Side-chain swaps in a nanobody against a ThsB TIR-like protein

Target, a Thoeris ThsB TIR-like domain-containing protein from Methanobacteriaceae: MLDLFPEENKTWKLFVSYPVDSQDYNTFMERLSTATEAFKWVDITDTGDNFSEKIADCDALIVLSGLWDSNKDKISEHINYAQTFDKAIIIIRPYGAEEIPLDLQEVATKVVGWNTACIVDAILIAINGEDYEFLM

Starting nanobody: QVQLQESGGGLVQAGGSLRLSCVASGRISSSSAMVWFRQAPGKERKFVAAIRGGLIAYAESVKGRFTISRDNAKNTVHLQMNSLKPEDTAVYYCHSTHRLGNEKYWGKGTQVTVSS

In silico complex, binder last:
Amino acid sequence: MLDLFPEENKTWKLFVSYPVDSQDYNTFMERLSTATEAFKWVDITDTGDNFSEKIADCDALIVLSGLWDSNKDKISEHINYAQTFDKAIIIIRPYGAEEIPLDLQEVATKVVGWNTACIVDAILIAINGEDYEFLM
Amino acid sequence: QVQLQESGGGLVQAGGSLRLSCVASGRISSSSAMVWFRQAPGKERKFVAAIRGGLIAYAESVKGRFTISRDNAKNTVHLQMNSLKPEDTAVYYCHSTHRLGNEKYWGKGTQVTVSS
Repeated sequence: MLDLFPEENKTWKLFVSYPVDSQDYNTFMERLSTATEAFKWVDITDTGDNFSEKIADCDALIVLSGLWDSNKDKISEHINYAQTFDKAIIIIRPYGAEEIPLDLQEVATKVVGWNTACIVDAILIAINGEDYEFLM
Repeated sequence: QVQLQESGGGLVQAGGSLRLSCVASGRISSSSAMVWFRQAPGKERKFVAAIRGGLIAYAESVKGRFTISRDNAKNTVHLQMNSLKPEDTAVYYCHSTHRLGNEKYWGKGTQVTVSS
């Protein structure tokens, strides 16, 4: 008999703002790859001219705030699209830092440090709302 | 429930102009994103233009030619399309979304055909 109970886990589409060849991008991806099997995700980041289509399609925009000082124009452009589409915006603090630039604080849905479980929680809460945090 | 109704499509020669309208029947959050998408025959649906509050975004292929605007008093969003090209031929859909309100509405679409 055919098994009729398919997997129902959602795969979340993540767009990482301006992931130039950087230590922060590689660290972020490594951290997510060690997350629980209950968190499924796909990186839909596009560094070309098609980025607006990908941001329109994403569930969340990830901003690595350590990249901000050298990439403000491009990261701001991605943030503007995410805000216009009403996307969740998760800001990752620089490693070891307690604060992020004020410009990023003003646009953040959630701000989080480099702890993998906290990153996953911040992404899910930012996408699904504060009621999801209560269920965690 | 909210219904979205597009209008203003039609046949136009290349270089011409059209103005699309999308009217919402019912309550839509003032912080919602209002988005135009288009779908050509046999192709994927693609983003065209979005407006949310004072924020506006355009697909690269329409920048400088298309203008999105929103009239909250009339519960309407417009897409002014100038310098039309045959590749703009598609069904144009109006879409409304509000993430935290869990609102997502689609219109039925309006055909735009640009002849060379």

The site was a mostly helical patch comprising target Ser52, Glu53, Ala56 and Asn80 to Ala88, with Ala126 to Gly129 at its edge. Nanobody Ala33, Val35, Phe47 and Ala50 surrounded target Phe85, while the CDR2 and CDR3 loops reached target Thr84 and Asp86. Residues are numbered sequentially along each chain, not by an antibody scheme. Every structure and binding outcome here was computed rather than measured. Each round altered the parent sequence, the best nanobody up to that point.

In round 1, Ile51Pro/Leu100Met yielded a predicted looser binder. Met100 in CDR3 packed against target Gly129, which leucine had only grazed, but Pro51 in CDR2 gave up a faint contact with target Thr84. The nanobody shifted, bringing its Glu44 near the like-charged target Glu53 and breaking the backbone hydrogen bond from its Phe47 to that residue. Proline may have distorted the base of CDR2. The parent was kept.

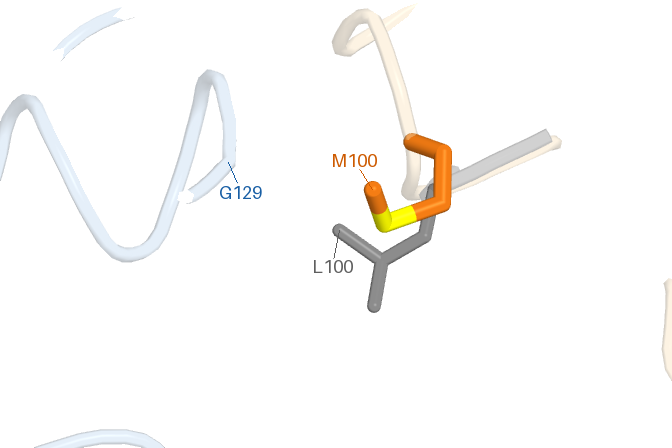
Leu100Met beside target Gly129, with the old side chain gray, the new one orange and the target blue. The close-ups each come from a single predicted structure, whose polar contacts are dashed; the description keeps to bonds found in a majority of the models.

In round 2, Leu55Tyr/Ile56Tyr sharply reduced predicted binding. In the parent, Leu55 of CDR2 lay against target Gln83 and Thr84, and Ile56 brushed target Asn80 and Thr84. The variant had no reliable docking position, perhaps because adjacent aromatic rings were too bulky for this helix face.

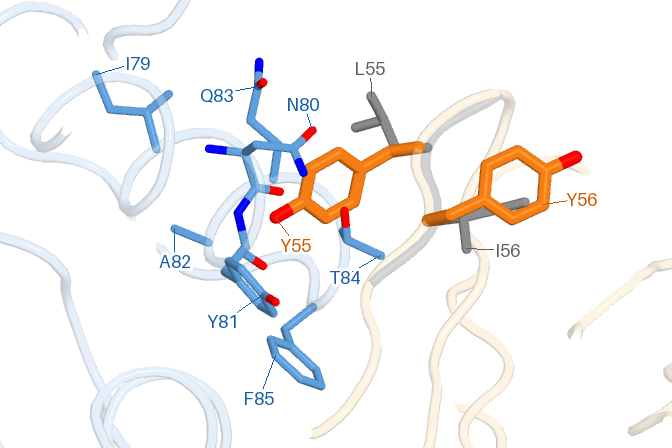
Leu55Tyr/Ile56Tyr overlaid on the parent's pose, near target Asn80, Gln83 and Thr84.

Round 3 made Ser31Asp/Lys104Glu, which the prediction indicated would probably improve binding. Position 31 in CDR1 only skimmed target Asp86 before and after, and position 104 in CDR3 made no lasting contact as either residue. The swaps made the nanobody more negative, but the contacts did not explain the gain. Both entered the parent sequence.

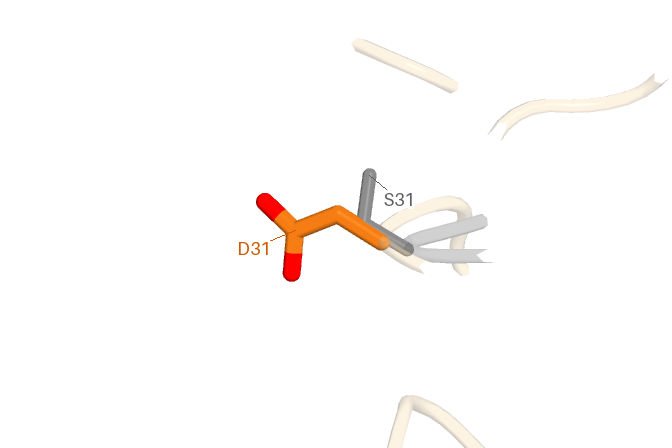
Ser31Asp, with no target residue near enough to be drawn.

The bottom line on Arg52Ser/Leu55Met, in round 4, was much poorer predicted binding. Nanobody Arg52 had formed a salt bridge with target Asp86, hydrogen-bonded to the backbone of Gln83 and packed on Thr84. Serine has neither that reach nor that charge, a likely reason why no convincing complex emerged, although Leu55 and its packing were altered too.

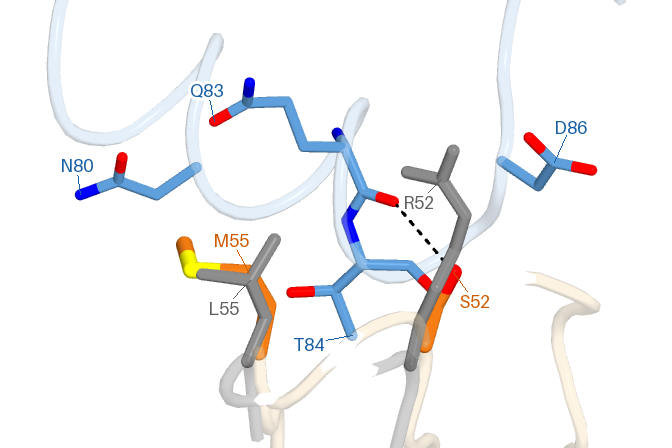
Arg52Ser/Leu55Met near target Gln83, Thr84 and Asp86.

The His98Asn/Leu100Lys mutant of round 5 looked like a long step backward in the model. Nanobody His98 had only brushed target Asp86, and Leu100 had no persistent partner, yet the variant could not be placed with confidence. Such slight contacts did not account for the loss; the swaps may have disturbed CDR3 around Arg99.

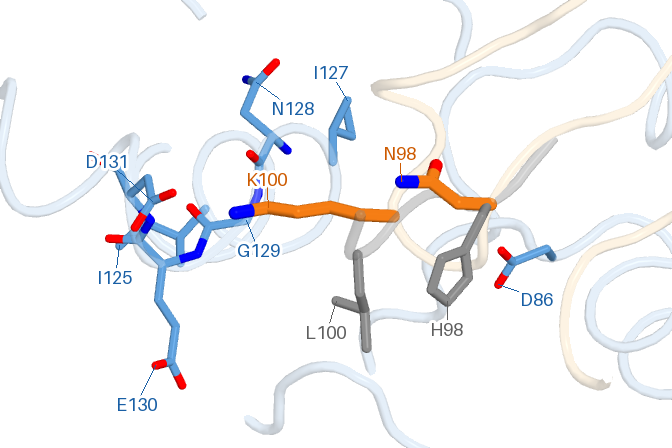
His98Asn/Leu100Lys overlaid on the parent's pose, near target Asp86 and Ile127 to Asp131.

In round 6, Ala33Ser/Thr97Phe gave a binder predicted to be tighter. Ser33 in CDR1 kept alanine's packing on target Phe85 and added a hydrogen bond to the backbone of Thr84, supplying a polar group with little extra bulk. In CDR3, Thr97 had scarcely reached target Asp86, whereas the broad ring of Phe97 lay against Asp86 and Lys87. Either swap could have helped, and both were carried forward.

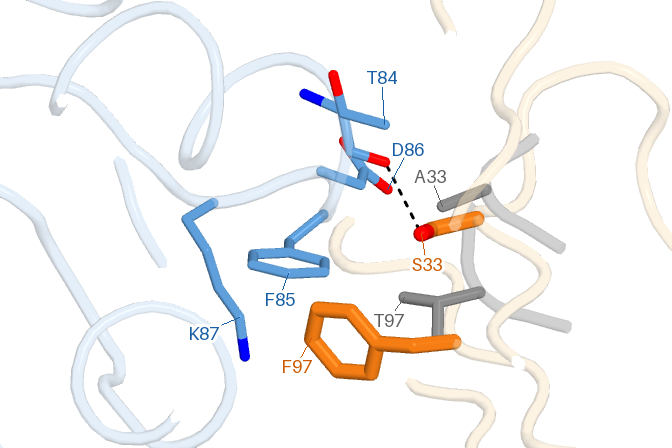
Ala33Ser/Thr97Phe beside target Thr84, Phe85, Asp86 and Lys87.

In round 7, Arg52Thr/Phe97Tyr greatly weakened modelled binding. Thr52 packed on target Thr84 and hydrogen-bonded to its backbone, but the salt bridge to Asp86 and the bond to Gln83 were gone. Tyr97 still lay on target Asp86 but no longer on Lys87. A short neutral side chain seemed a poor substitute for arginine, although the tyrosine may have shared the cost.

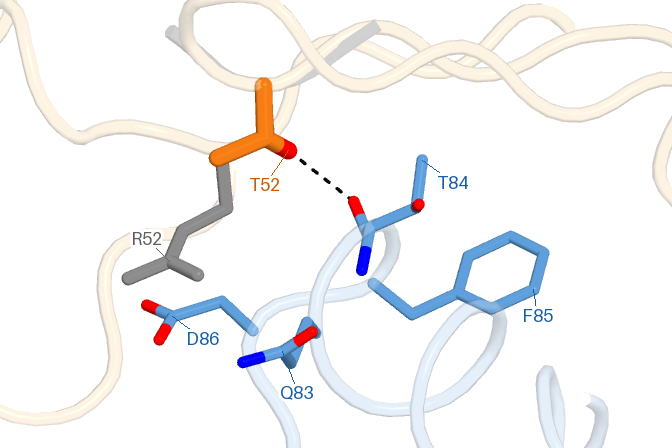
Arg52Thr beside target Gln83, Thr84, Phe85 and Asp86.

Round 8 introduced Phe97Ile/Leu100Ile, which was expected to compromise binding. Ile97 only grazed target Phe85 and Asp86, where phenylalanine had packed on Asp86 and Lys87. Ile100 lost leucine's light contacts with target Ala126 to Gly129. Both new side chains were hydrophobic, so shape and reach probably mattered more here than greasiness alone.

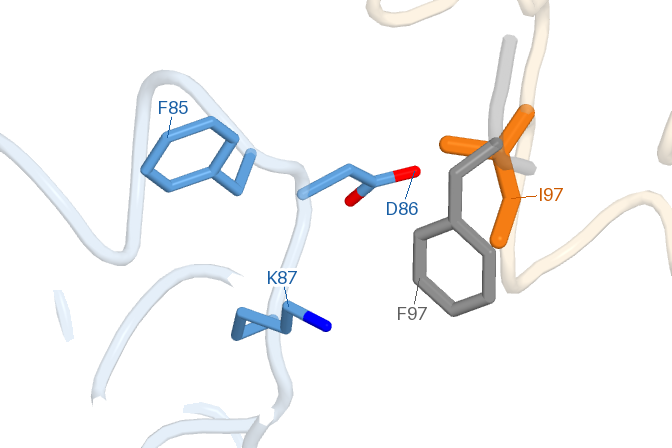
Phe97Ile beside target Phe85, Asp86 and Lys87.

For Arg52Pro/Phe97Glu, in round 9, the computed verdict was far poorer binding. No dependable pose was found. Proline removed the arginine that had paired with target Asp86, and glutamate put a negative charge where the ring had rested on that same acid. Together they plausibly turned attraction into repulsion.

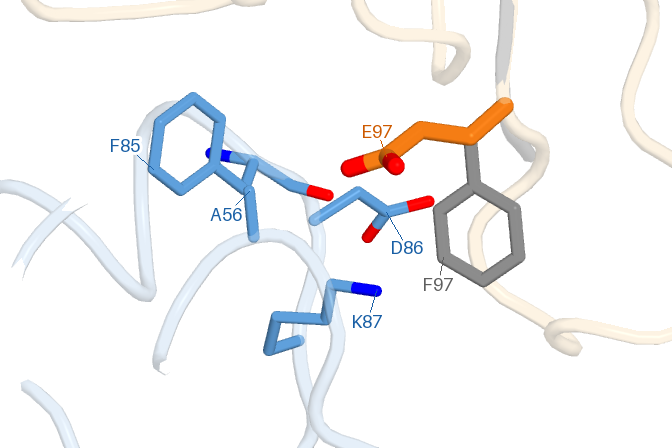
Phe97Glu overlaid on the parent's pose, near target Phe85, Asp86 and Lys87.

In round 10, Ala50Glu/Ala57Ile looked like a major setback in the prediction. Both CDR2 alanines had fitted closely, Ala50 against target Phe85 and Ala57 against Tyr81 and Thr84. The variant did not dock convincingly. Burying a carboxylate against an aromatic ring is usually costly, and isoleucine may have added crowding.

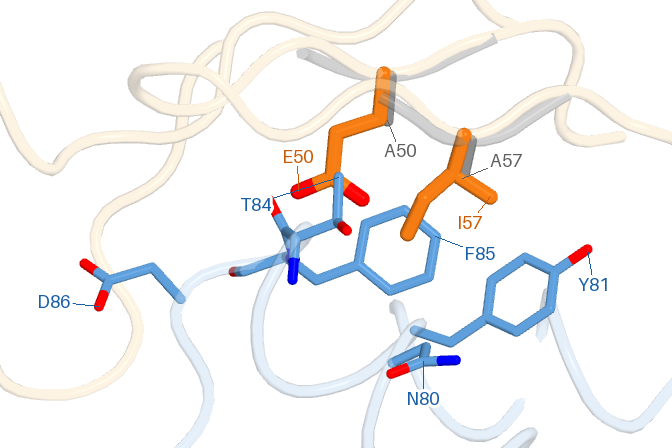
Ala50Glu/Ala57Ile overlaid on the parent's pose, near target Tyr81, Thr84 and Phe85.

In round 11, Ser33Tyr/Ala50Leu produced a much looser binder by computation. Both swaps enlarged small residues that had touched target Phe85, and the first also removed the serine that bonded to the Thr84 backbone. No credible pose remained, suggesting that the target's ring needed the space those small side chains had left.

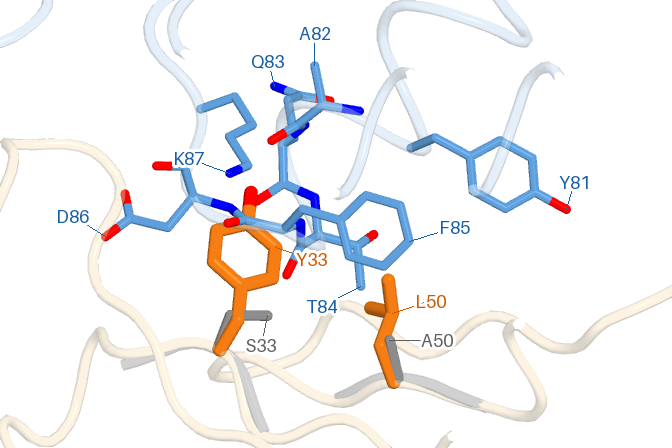
Ser33Tyr/Ala50Leu overlaid on the parent's pose, near target Thr84, Phe85 and Asp86.

In round 12, Arg52Ala/Leu55Trp cut predicted binding severely. Alanine could not reproduce arginine's bonds to target Gln83 and Asp86, while tryptophan put a large ring where leucine had lain on Gln83 and Thr84. The complex was no longer modelled with confidence, consistent with the earlier losses of Arg52.

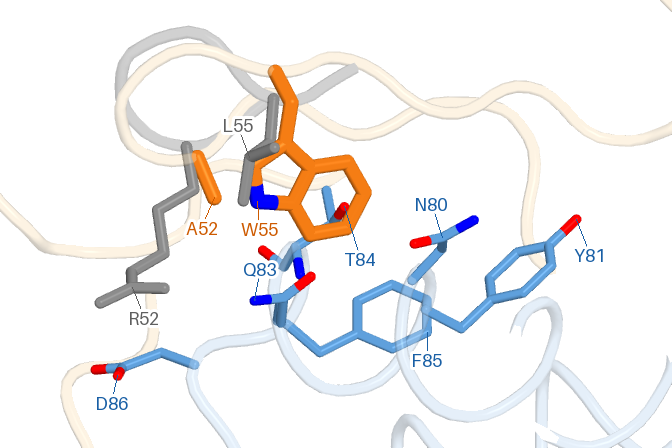
Arg52Ala/Leu55Trp overlaid on the parent's pose, near target Gln83, Thr84 and Asp86.

Round 13 tried Ser33Ile/Leu55Phe, which the model suggested would badly compromise binding. Ile33 still packed on target Phe85 but could not hydrogen-bond to Thr84, and Phe55 kept leucine's partners, Gln83 and Thr84. The nanobody moved, gaining backbone bonds from its Ile56 to target Asn80 and Thr84. It lost those from its Phe47 to target Glu53 and from its Arg99 to target Asp86, along with the packing of Phe97. The extra bulk seemed to be accommodated at the expense of better contacts elsewhere.

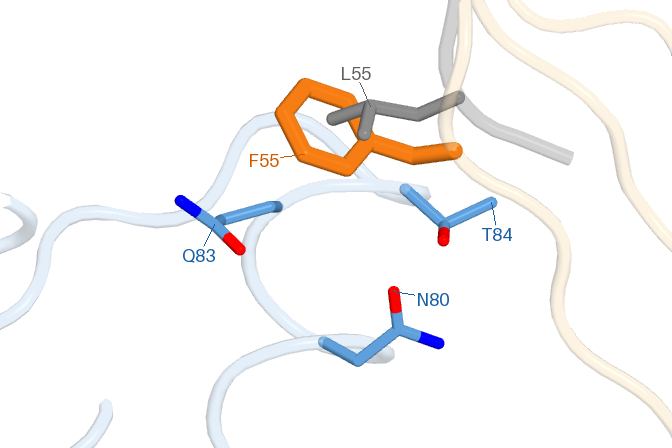
Leu55Phe beside target Asn80, Gln83 and Thr84.

The result for Ile51Leu/Arg99Tyr, in round 14, was far weaker predicted binding. Nanobody Ile51 had hardly touched target Thr84. Arg99, by contrast, had formed a salt bridge with target Asp86, hydrogen-bonded to the backbones of Asp86 and Ala126, and packed on Lys87, Ala88 and Ile127. Losing that network was the likelier reason that the variant found no trustworthy pose.

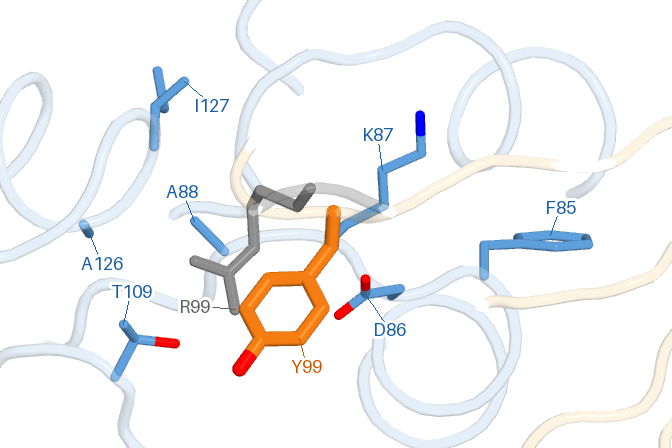
Arg99Tyr overlaid on the parent's pose, near target Asp86, Lys87, Ala88, Ala126 and Ile127.

The Ser33Phe/Leu100Thr mutant of round 15 looked considerably worse in the model, and its placement was uncertain. Leu100 had made only glancing contacts with target Ala126 to Gly129, whereas Ser33 had sat against Thr84 and Phe85. As with tyrosine and isoleucine, a large residue at position 33 probably crowded the target's ring while forfeiting the hydrogen bond.

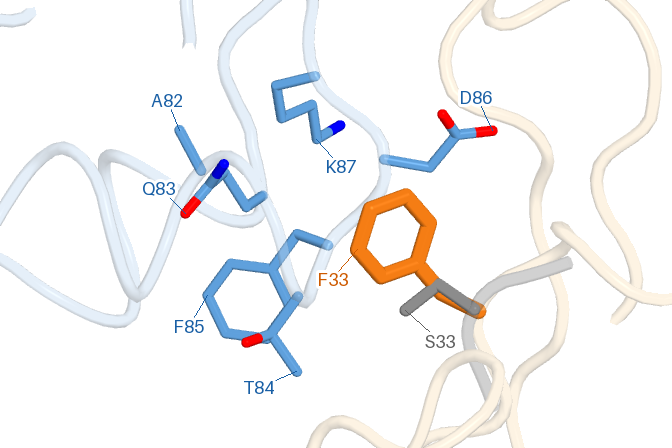
Ser33Phe overlaid on the parent's pose, near target Thr84, Phe85 and Asp86.

In round 16, Ala57Val/Tyr58Phe yielded a predicted tighter binder. Val57 retained alanine's packing on target Tyr81 and Thr84 and extended it to Asn80. Phe58 kept the hydrogen bond to target Tyr81, which came from the nanobody's backbone and so needed no tyrosine hydroxyl. Nanobody Phe47 also regained contact with target Ser52. A modest enlargement at position 57 seemed to fill spare room, though neither swap was tested alone. Both were kept.

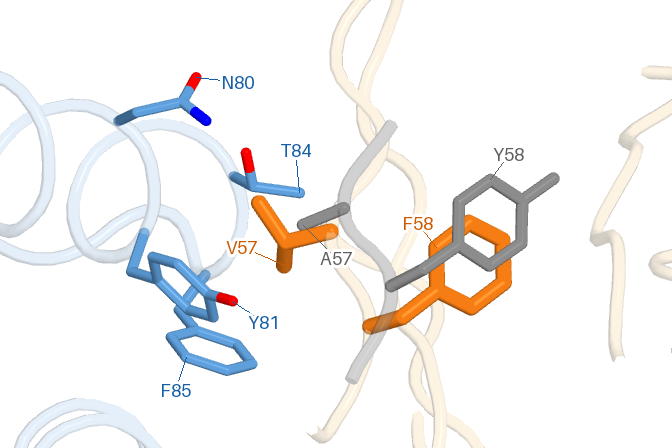
Ala57Val/Tyr58Phe beside target Asn80, Tyr81, Thr84 and Phe85.

The best design therefore carried Ser31Asp/Ala33Ser/Ala57Val/Tyr58Phe/Thr97Phe/Lys104Glu. It had a confidently modelled interface and was predicted to bind far better than the starting nanobody.

Final nanobody: QVQLQESGGGLVQAGGSLRLSCVASGRISSDSSMVWFRQAPGKERKFVAAIRGGLIVFAESVKGRFTISRDNAKNTVHLQMNSLKPEDTAVYYCHSFHRLGNEEYWGKGTQVTVSS

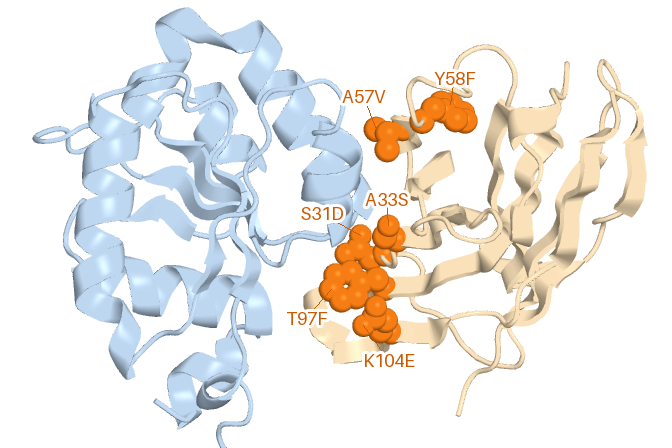
The whole final complex, with the target pale blue, the nanobody pale orange and side chains that differ from the start as orange spheres.

The predictions favored a binder that cradled target Phe85 and met target Asp86 with positive charge. Around Phe85, they favored small side chains at nanobody positions 33 and 50, alongside Val35 and Phe47, with Ser33 also bonding to the target's Thr84 backbone. At Asp86, they favored arginines at nanobody positions 52 and 99, each combining a salt bridge with hydrogen bonds to the target backbone, and a flat phenylalanine at 97. Along the helix from target Asn80 to Thr84, the preferred residues were the moderate aliphatics Leu55 and Val57, with backbone bonds from nanobody positions 47 and 58 holding target Glu53 and Tyr81.

The predictions disfavored replacing either arginine, putting bulk at 33 or 50, aromatic rings at 55, acids at 50 or 97, and proline in CDR2. Changes at the lightly contacting Leu100 also appeared only in poorer variants. Because every swap came with a partner, these preferences were inferences from pairs, firmest where several rounds agreed.